The target is a DUF188 family protein from Halobacterium.

Target sequence: MQAVAIDTNALLLPATQPLRLFEELDRLLGDYDAVVPQAVHDELVALAAGAGETASAASVGVDLATDRCGTLRTDVSYADDALHALAVSEDVDAVVTNDGPLKERVLDAGTPVIHLRGRTQLTITRP

Starting nanobody, numbered sequentially along the chain: QWQLVESGGGLVQAGGSLRLSCTASGFTFRIDGMGWYRQTAGNEREWVAFIYGGFLAFYADSVKGRFTISRDNAKNTVYLQMNSLKPEDTAVYYCATIQLGGGRTESWGQGTPVTVSS

Predicted structure:
Amino acid sequence: MQAVAIDTNALLLPATQPLRLFEELDRLLGDYDAVVPQAVHDELVALAAGAGETASAASVGVDLATDRCGTLRTDVSYADDALHALAVSEDVDAVVTNDGPLKERVLDAGTPVIHLRGRTQLTITRP
Amino acid sequence: QWQLVESGGGLVQAGGSLRLSCTASGFTFRIDGMGWYRQTAGNEREWVAFIYGGFLAFYADSVKGRFTISRDNAKNTVYLQMNSLKPEDTAVYYCATIQLGGGRTESWGQGTPVTVSS
Repeated sequence: MQAVAIDTNALLLPATQPLRLFEELDRLLGDYDAVVPQAVHDELVALAAGAGETASAASVGVDLATDRCGTLRTDVSYADDALHALAVSEDVDAVVTNDGPLKERVLDAGTPVIHLRGRTQLTITRP
Repeated sequence: QWQLVESGGGLVQAGGSLRLSCTASGFTFRIDGMGWYRQTAGNEREWVAFIYGGFLAFYADSVKGRFTISRDNAKNTVYLQMNSLKPEDTAVYYCATIQLGGGRTESWGQGTPVTVSS
């Protein structure tokens, strides 16, 4: 059973792109557990408390995290640092993110990155 | 002490373009997102655009397709490219930063006026 950690920006995509996030993960991975560090969940909640389209997208992201993901407790307050720490410790088999700097950090730790390809698909980049 | 300094405002004819910029300096906290709001006299500030991280952008319906937000993380600078400007875009434009660690904190600039003449 593979474990994949999902970044805040990936959970914002379903509201802003014609991307079926979990169907694409199903296609790429088969059997897997999706997990969200507490820092990512907290970030989505804080974004949802704001205004406009950002808040609407974040509200969808909170629902997806709650309904489709397990939550990992962590001491780390920043989402990208929490995801990088999971990659370094090898607690997850991949990280889902479209953030360039985080992608580089995760690949440097030896962990694959799942990211957007075009507008509708995900792909895997391996270290 | 932190500062947010907007620039690039001015007078432009309808159909024209302006590029606003905002540089953040002196912040001791990490900036998770940056955005633009605007305000006309007698009204509350209206959200215009927001960029989360360095790439994920959101827009108000009234500006979609005309405005583009972008961010240079190395310089802590956000830009708003405003094309096809209309008289109703006339406002004072404010840069804002958002810090999300442990809650939601917003910081605001002093504003840069934009006037779009017909």

All structures and changes in binding described here are computed predictions, and none has been confirmed by measurement.

## Glycine 33 to leucine

The glycine 33 to leucine mutant has a far higher predicted affinity than the starting design. Gly33, in the binder's CDR1, makes no stable contact, whereas leucine reaches target Leu47 and Thr54. Nearby contacts shift, with binder Phe50 leaving target Thr54 and binder Tyr52 no longer packing against target Glu43. The gain probably comes from filling a gap with a nonpolar side chain, and this mutant becomes the reference.

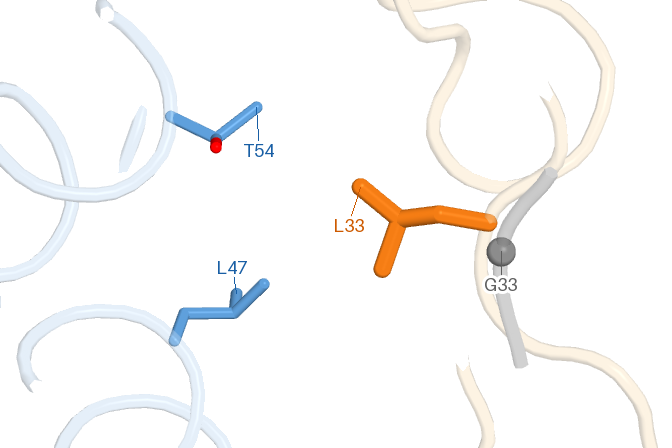
Glycine 33 to leucine is shown with the old residue in gray, the new one in orange, and target Leu47 and Thr54 in blue. These views use one predicted model apiece and draw its polar contacts as dashes; a bond that most other predictions lack is treated as absent in the text.

## Phenylalanine 58 to tryptophan

On its own, phenylalanine 58 to tryptophan is predicted to disfavor binding strongly. In the reference, Phe58 of CDR2 lies against target Thr16, Glu53, Thr54 and Ala57. The mutant cannot be placed reliably on the target, so its contacts are unknown, but the larger ring may not fit. Phe58 is retained.

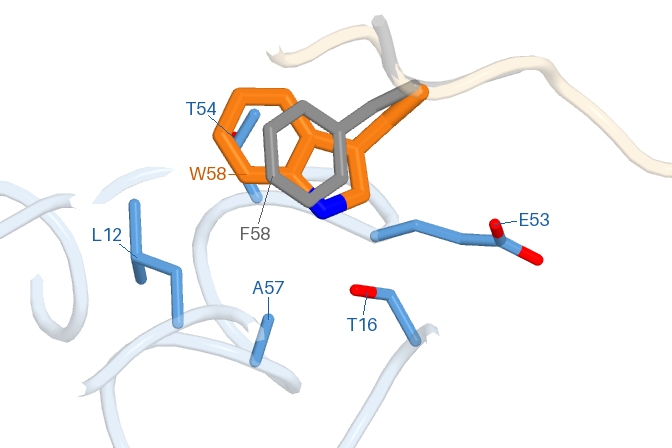
Phenylalanine 58 to tryptophan is overlaid on the reference pose, with target Leu12, Thr16, Glu53, Thr54 and Ala57.

## Leucine 100 to histidine

With leucine 100 changed to histidine, predicted affinity worsens greatly. Leu100 in CDR3 rests on target Glu43, Ala46 and Leu47, and the mutant yields no dependable complex. A polar ring may be a poor match for this largely nonpolar patch of helix. The reference is unchanged.

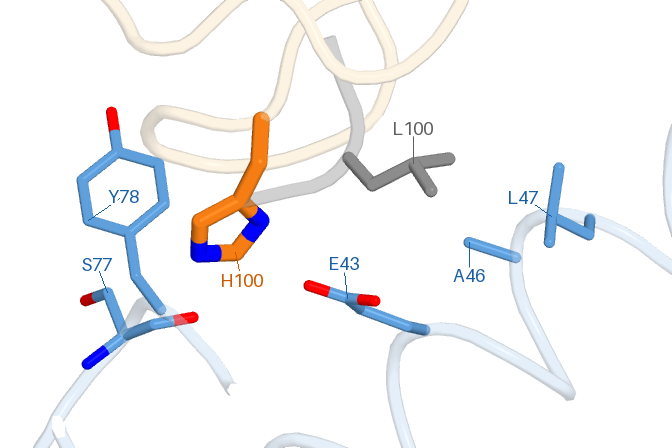
Leucine 100 to histidine is overlaid on the reference pose, with target Glu43, Ala46, Leu47, Ser77 and Tyr78.

## Leucine 33 to aspartate

The leucine 33 to aspartate mutant is predicted to engage the target far less strongly than the reference does. Its binding mode is uncertain, but a carboxylate facing target Leu47 and Thr54 would probably lose hydration while giving up the packing that leucine supplies. Leu33 stays.

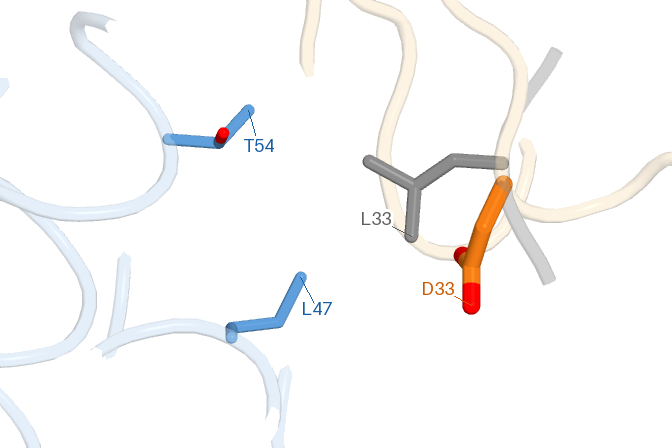
Leucine 33 to aspartate is overlaid on the reference pose, with target Leu47 and Thr54.

## Aspartate 32 to asparagine

The computed affinity of the aspartate 32 to asparagine mutant is far lower than that of the reference. Asp32 in CDR1 sits near the like charge of target Glu43, so a neutral amide might be expected to help. Instead, no reliable complex emerges, a result the contacts do not explain. The substitution is not carried forward.

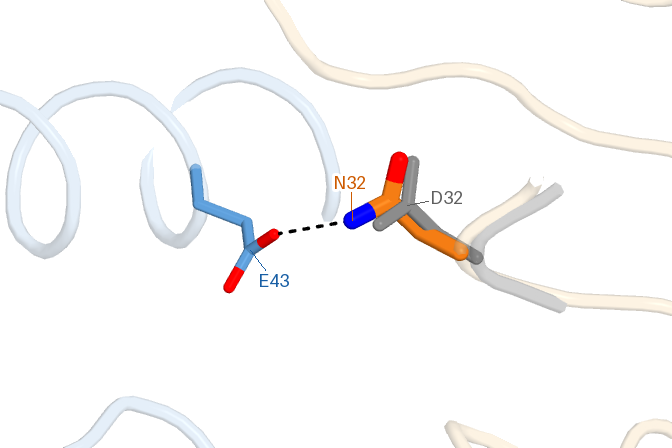
Aspartate 32 to asparagine is shown beside target Glu43.

## Leucine 56 to aspartate

Taken alone, leucine 56 to aspartate is predicted to impair binding severely. Leu56 in CDR2 covers target Asn9 and Leu12. The mutant has no well-defined position on the target, possibly because a short, charged side chain cannot replace the hydrophobic contact between the leucines. Leu56 is kept.

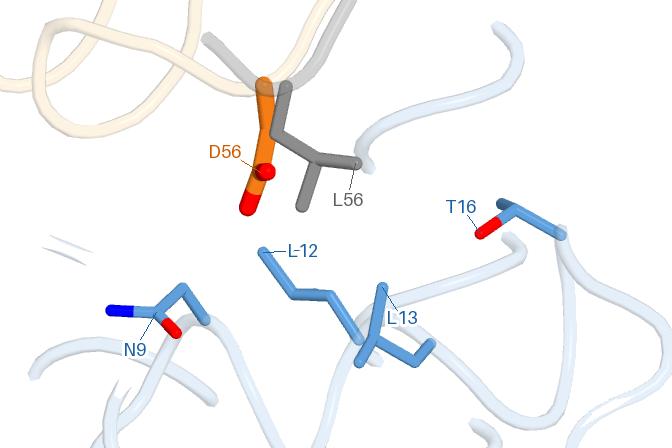
Leucine 56 to aspartate is overlaid on the reference pose, with target Asn9, Leu12, Leu13 and Thr16.

## Phenylalanine 58 to threonine

Changing phenylalanine 58 to threonine sharply worsens modelled affinity, and the reference stands. No trustworthy complex is obtained. Threonine is probably too short to span the surface that phenylalanine covers, from target Thr16 across to Glu53, Thr54 and Ala57.

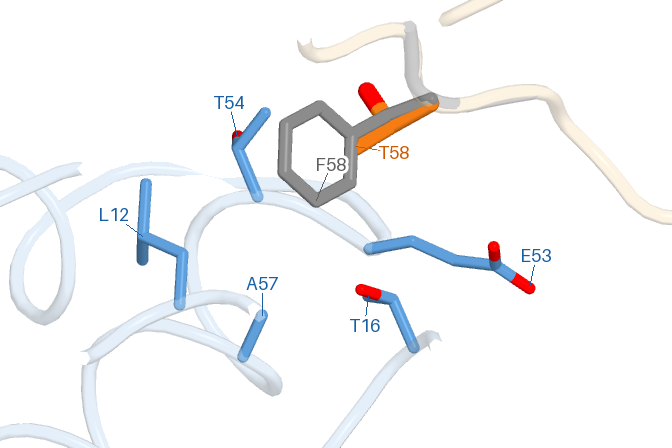
Phenylalanine 58 to threonine is overlaid on the reference pose, with target Leu12, Thr16, Glu53, Thr54 and Ala57.

## Phenylalanine 58 to histidine

The phenylalanine 58 to histidine mutant is expected to bind far more weakly than the reference. Histidine keeps a flat ring but is smaller and more polar, and the mutant's placement is again unresolved. Together with tryptophan and threonine, it suggests that the surface around target Thr54 and Ala57 selects for both the size and the nonpolar character of phenylalanine, which is retained.

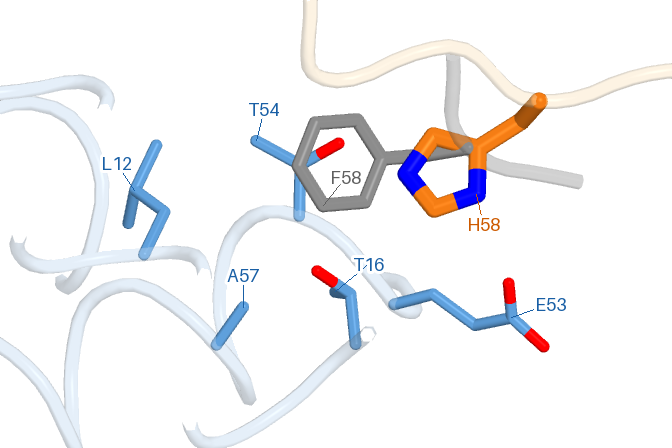
Phenylalanine 58 to histidine is shown with target Leu12, Thr16, Glu53, Thr54 and Ala57.

## Phenylalanine 29 to tyrosine

Predicted affinity is far higher for the phenylalanine 29 to tyrosine mutant, which becomes the reference. Either ring at this CDR1 position only grazes target Tyr78, so direct contacts do not account for the gain. Elsewhere, binder Tyr52 regains its packing against target Glu43. The added hydroxyl may therefore act indirectly, through the seating of the loops.

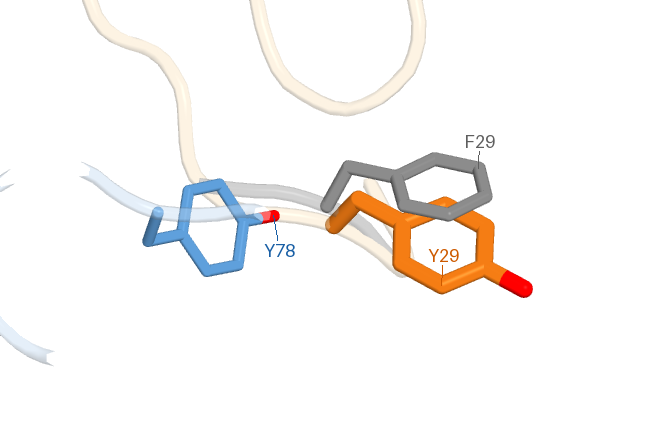
Phenylalanine 29 to tyrosine is shown beside target Tyr78.

## Leucine 100 to tryptophan

By itself, leucine 100 to tryptophan strongly disfavors modelled binding. The mutant cannot be positioned with any certainty, and its bulky ring may crowd target Glu43, Ala46 and Leu47. Given the similar result with histidine, this site appears to prefer a moderately sized aliphatic side chain to a rigid ring. Leu100 stays.

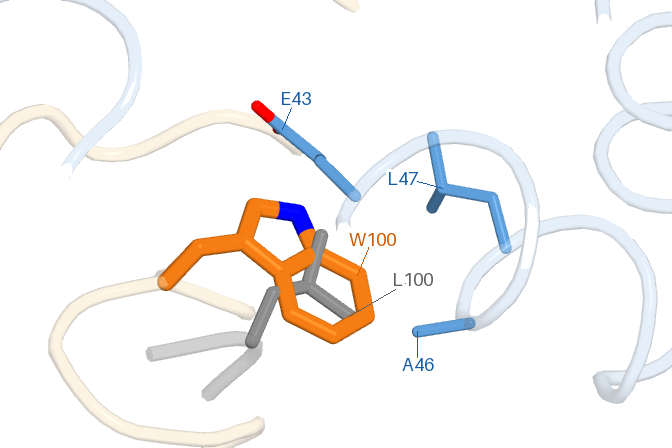
Leucine 100 to tryptophan is shown with target Glu43, Ala46 and Leu47.

## Arginine 104 to proline

With arginine 104 changed to proline, predicted affinity worsens. Arg104 in CDR3 lies along target Ala46 and Gly50, whereas proline reaches only Ala46. Binder Arg30 also trades its salt bridge with target Asp80 for one with Glu43, and binder Trp47 loses its packing against target Ala51. Shorter reach and these rearrangements may both contribute. Arg104 is kept.

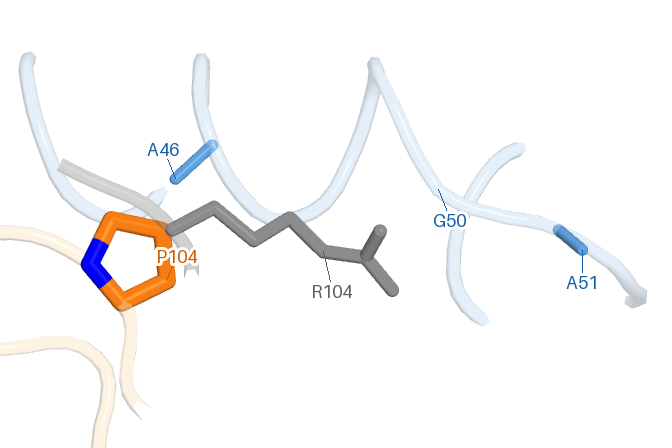
Arginine 104 to proline is shown with target Ala46, Gly50 and Ala51.

## Arginine 104 to leucine

The arginine 104 to leucine mutant is predicted to engage the target less strongly than the reference and is set aside. Leucine likewise touches target Ala46 but misses Gly50. Binder Arg30 gains a salt bridge with target Asp99, while binder Tyr52 loses its contact with target Thr8 and its hydrogen bond to Glu43. Since leucine lacks proline's backbone constraint, the loss of arginine's length or polar tip is a plausible common cause.

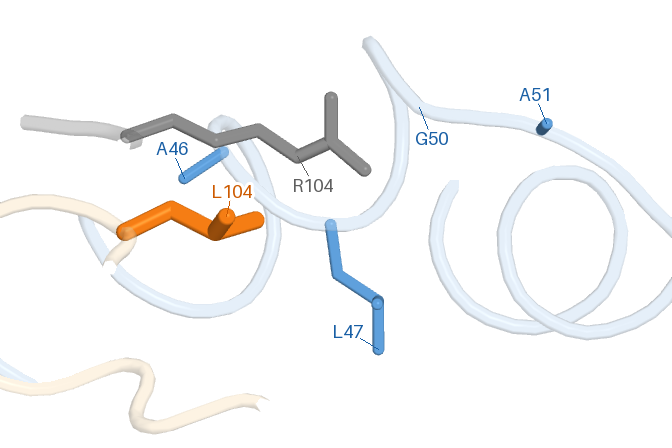
Arginine 104 to leucine is shown with target Ala46, Leu47, Gly50 and Ala51.

## Aspartate 32 to asparagine with Tyr29 present

The aspartate 32 to asparagine mutant of the current reference also has a far lower predicted affinity and is not adopted. Here a complex is resolved, in which Asn32 replaces the charge repulsion with a hydrogen bond to target Glu43. However, binder Arg30 now lies near the positive charge of target Arg105. That repulsion may offset the new bond, although it does not clearly explain so large a loss.

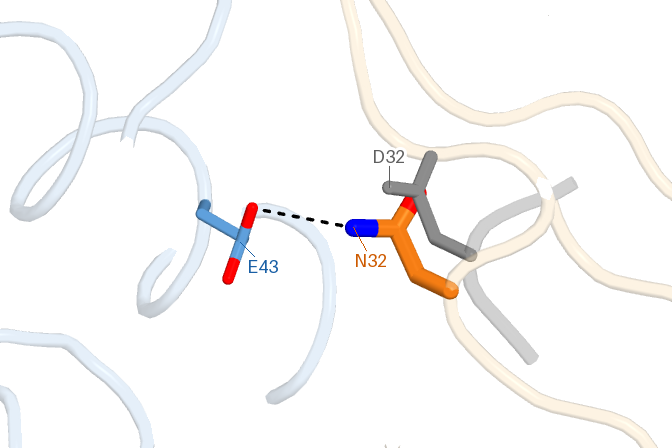
Aspartate 32 to asparagine is shown next to target Glu43.

## Aspartate 32 to isoleucine

On its own, aspartate 32 to isoleucine is predicted to favor binding, and the mutant becomes the reference. Isoleucine removes the charge near target Glu43 and packs against both Glu43 and Leu47. Because asparagine also removes that charge, the benefit probably depends on nonpolar packing. Among other shifts, binder Arg104 recovers a hydrogen bond to the backbone of target Ala46, while the backbone of binder Tyr59 loses one to target Glu53.

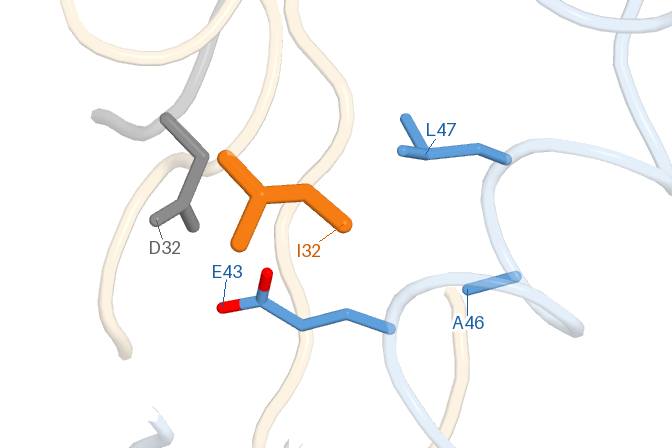
Aspartate 32 to isoleucine is shown with target Glu43, Ala46 and Leu47.

## Tyrosine 52 to histidine

Changing tyrosine 52 to histidine greatly worsens computed affinity. Tyr52 in CDR2 nestles among target Thr8, Asn9, Leu12, Glu43 and Leu47 and forms a hydrogen bond with Glu43. The mutant gives no reliable complex, perhaps because the shorter, more polar ring can neither fill this space nor reach the carboxylate. Tyr52 is retained.

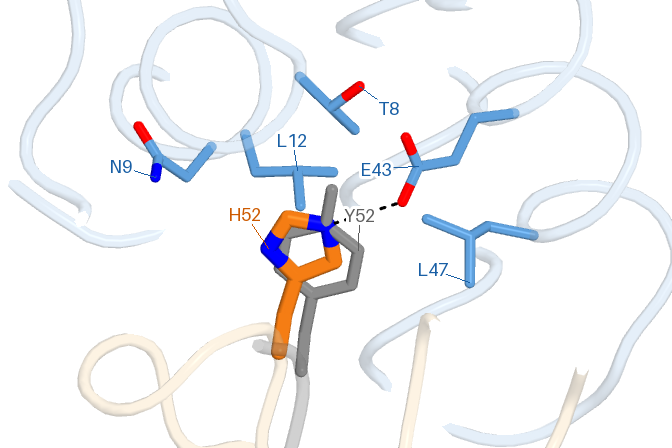
Tyrosine 52 to histidine is shown with target Thr8, Asn9, Leu12, Glu43 and Leu47.

## Final design and target preferences

The best design combines glycine 33 to leucine, phenylalanine 29 to tyrosine and aspartate 32 to isoleucine, all in CDR1. It is predicted to bind far better than the starting nanobody, and its interface is modelled with confidence.

Final sequence: QWQLVESGGGLVQAGGSLRLSCTASGFTYRIILMGWYRQTAGNEREWVAFIYGGFLAFYADSVKGRFTISRDNAKNTVYLQMNSLKPEDTAVYYCATIQLGGGRTESWGQGTPVTVSS

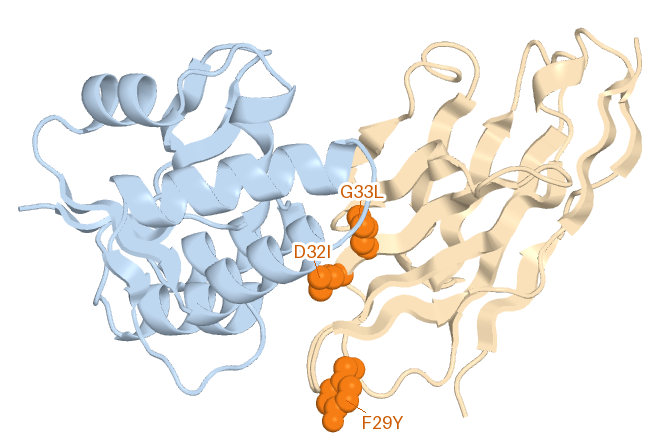
The final complex is shown with the target in pale blue, the binder in pale orange, and side chains that differ from the start as orange spheres.

The predictions favor a binder that covers the target's helical surface with closely fitting, mostly nonpolar side chains. Aliphatic residues suit binder positions 32 and 33 around target Leu47, position 56 against target Leu12, and position 100 against target Ala46. Binder Tyr52 and Phe58 supply broad aromatic contacts, with Tyr52 also bonding to target Glu43. Tyrosine is favored over phenylalanine at binder position 29, and arginine over proline or leucine at 104.

In the final model, binder Arg30 forms salt bridges with target Asp80 and Asp81, and binder Lys64 with target Glu53, while binder Trp47 and Phe55 add packing. No substitution tests their importance.

The predictions argue against aspartate at binder position 33 or 56, histidine at 52, 58 or 100, tryptophan at 58 or 100, and threonine at 58. At position 32, they disfavor simply neutralizing the charge with asparagine and favor a hydrophobic side chain that packs against the target helix.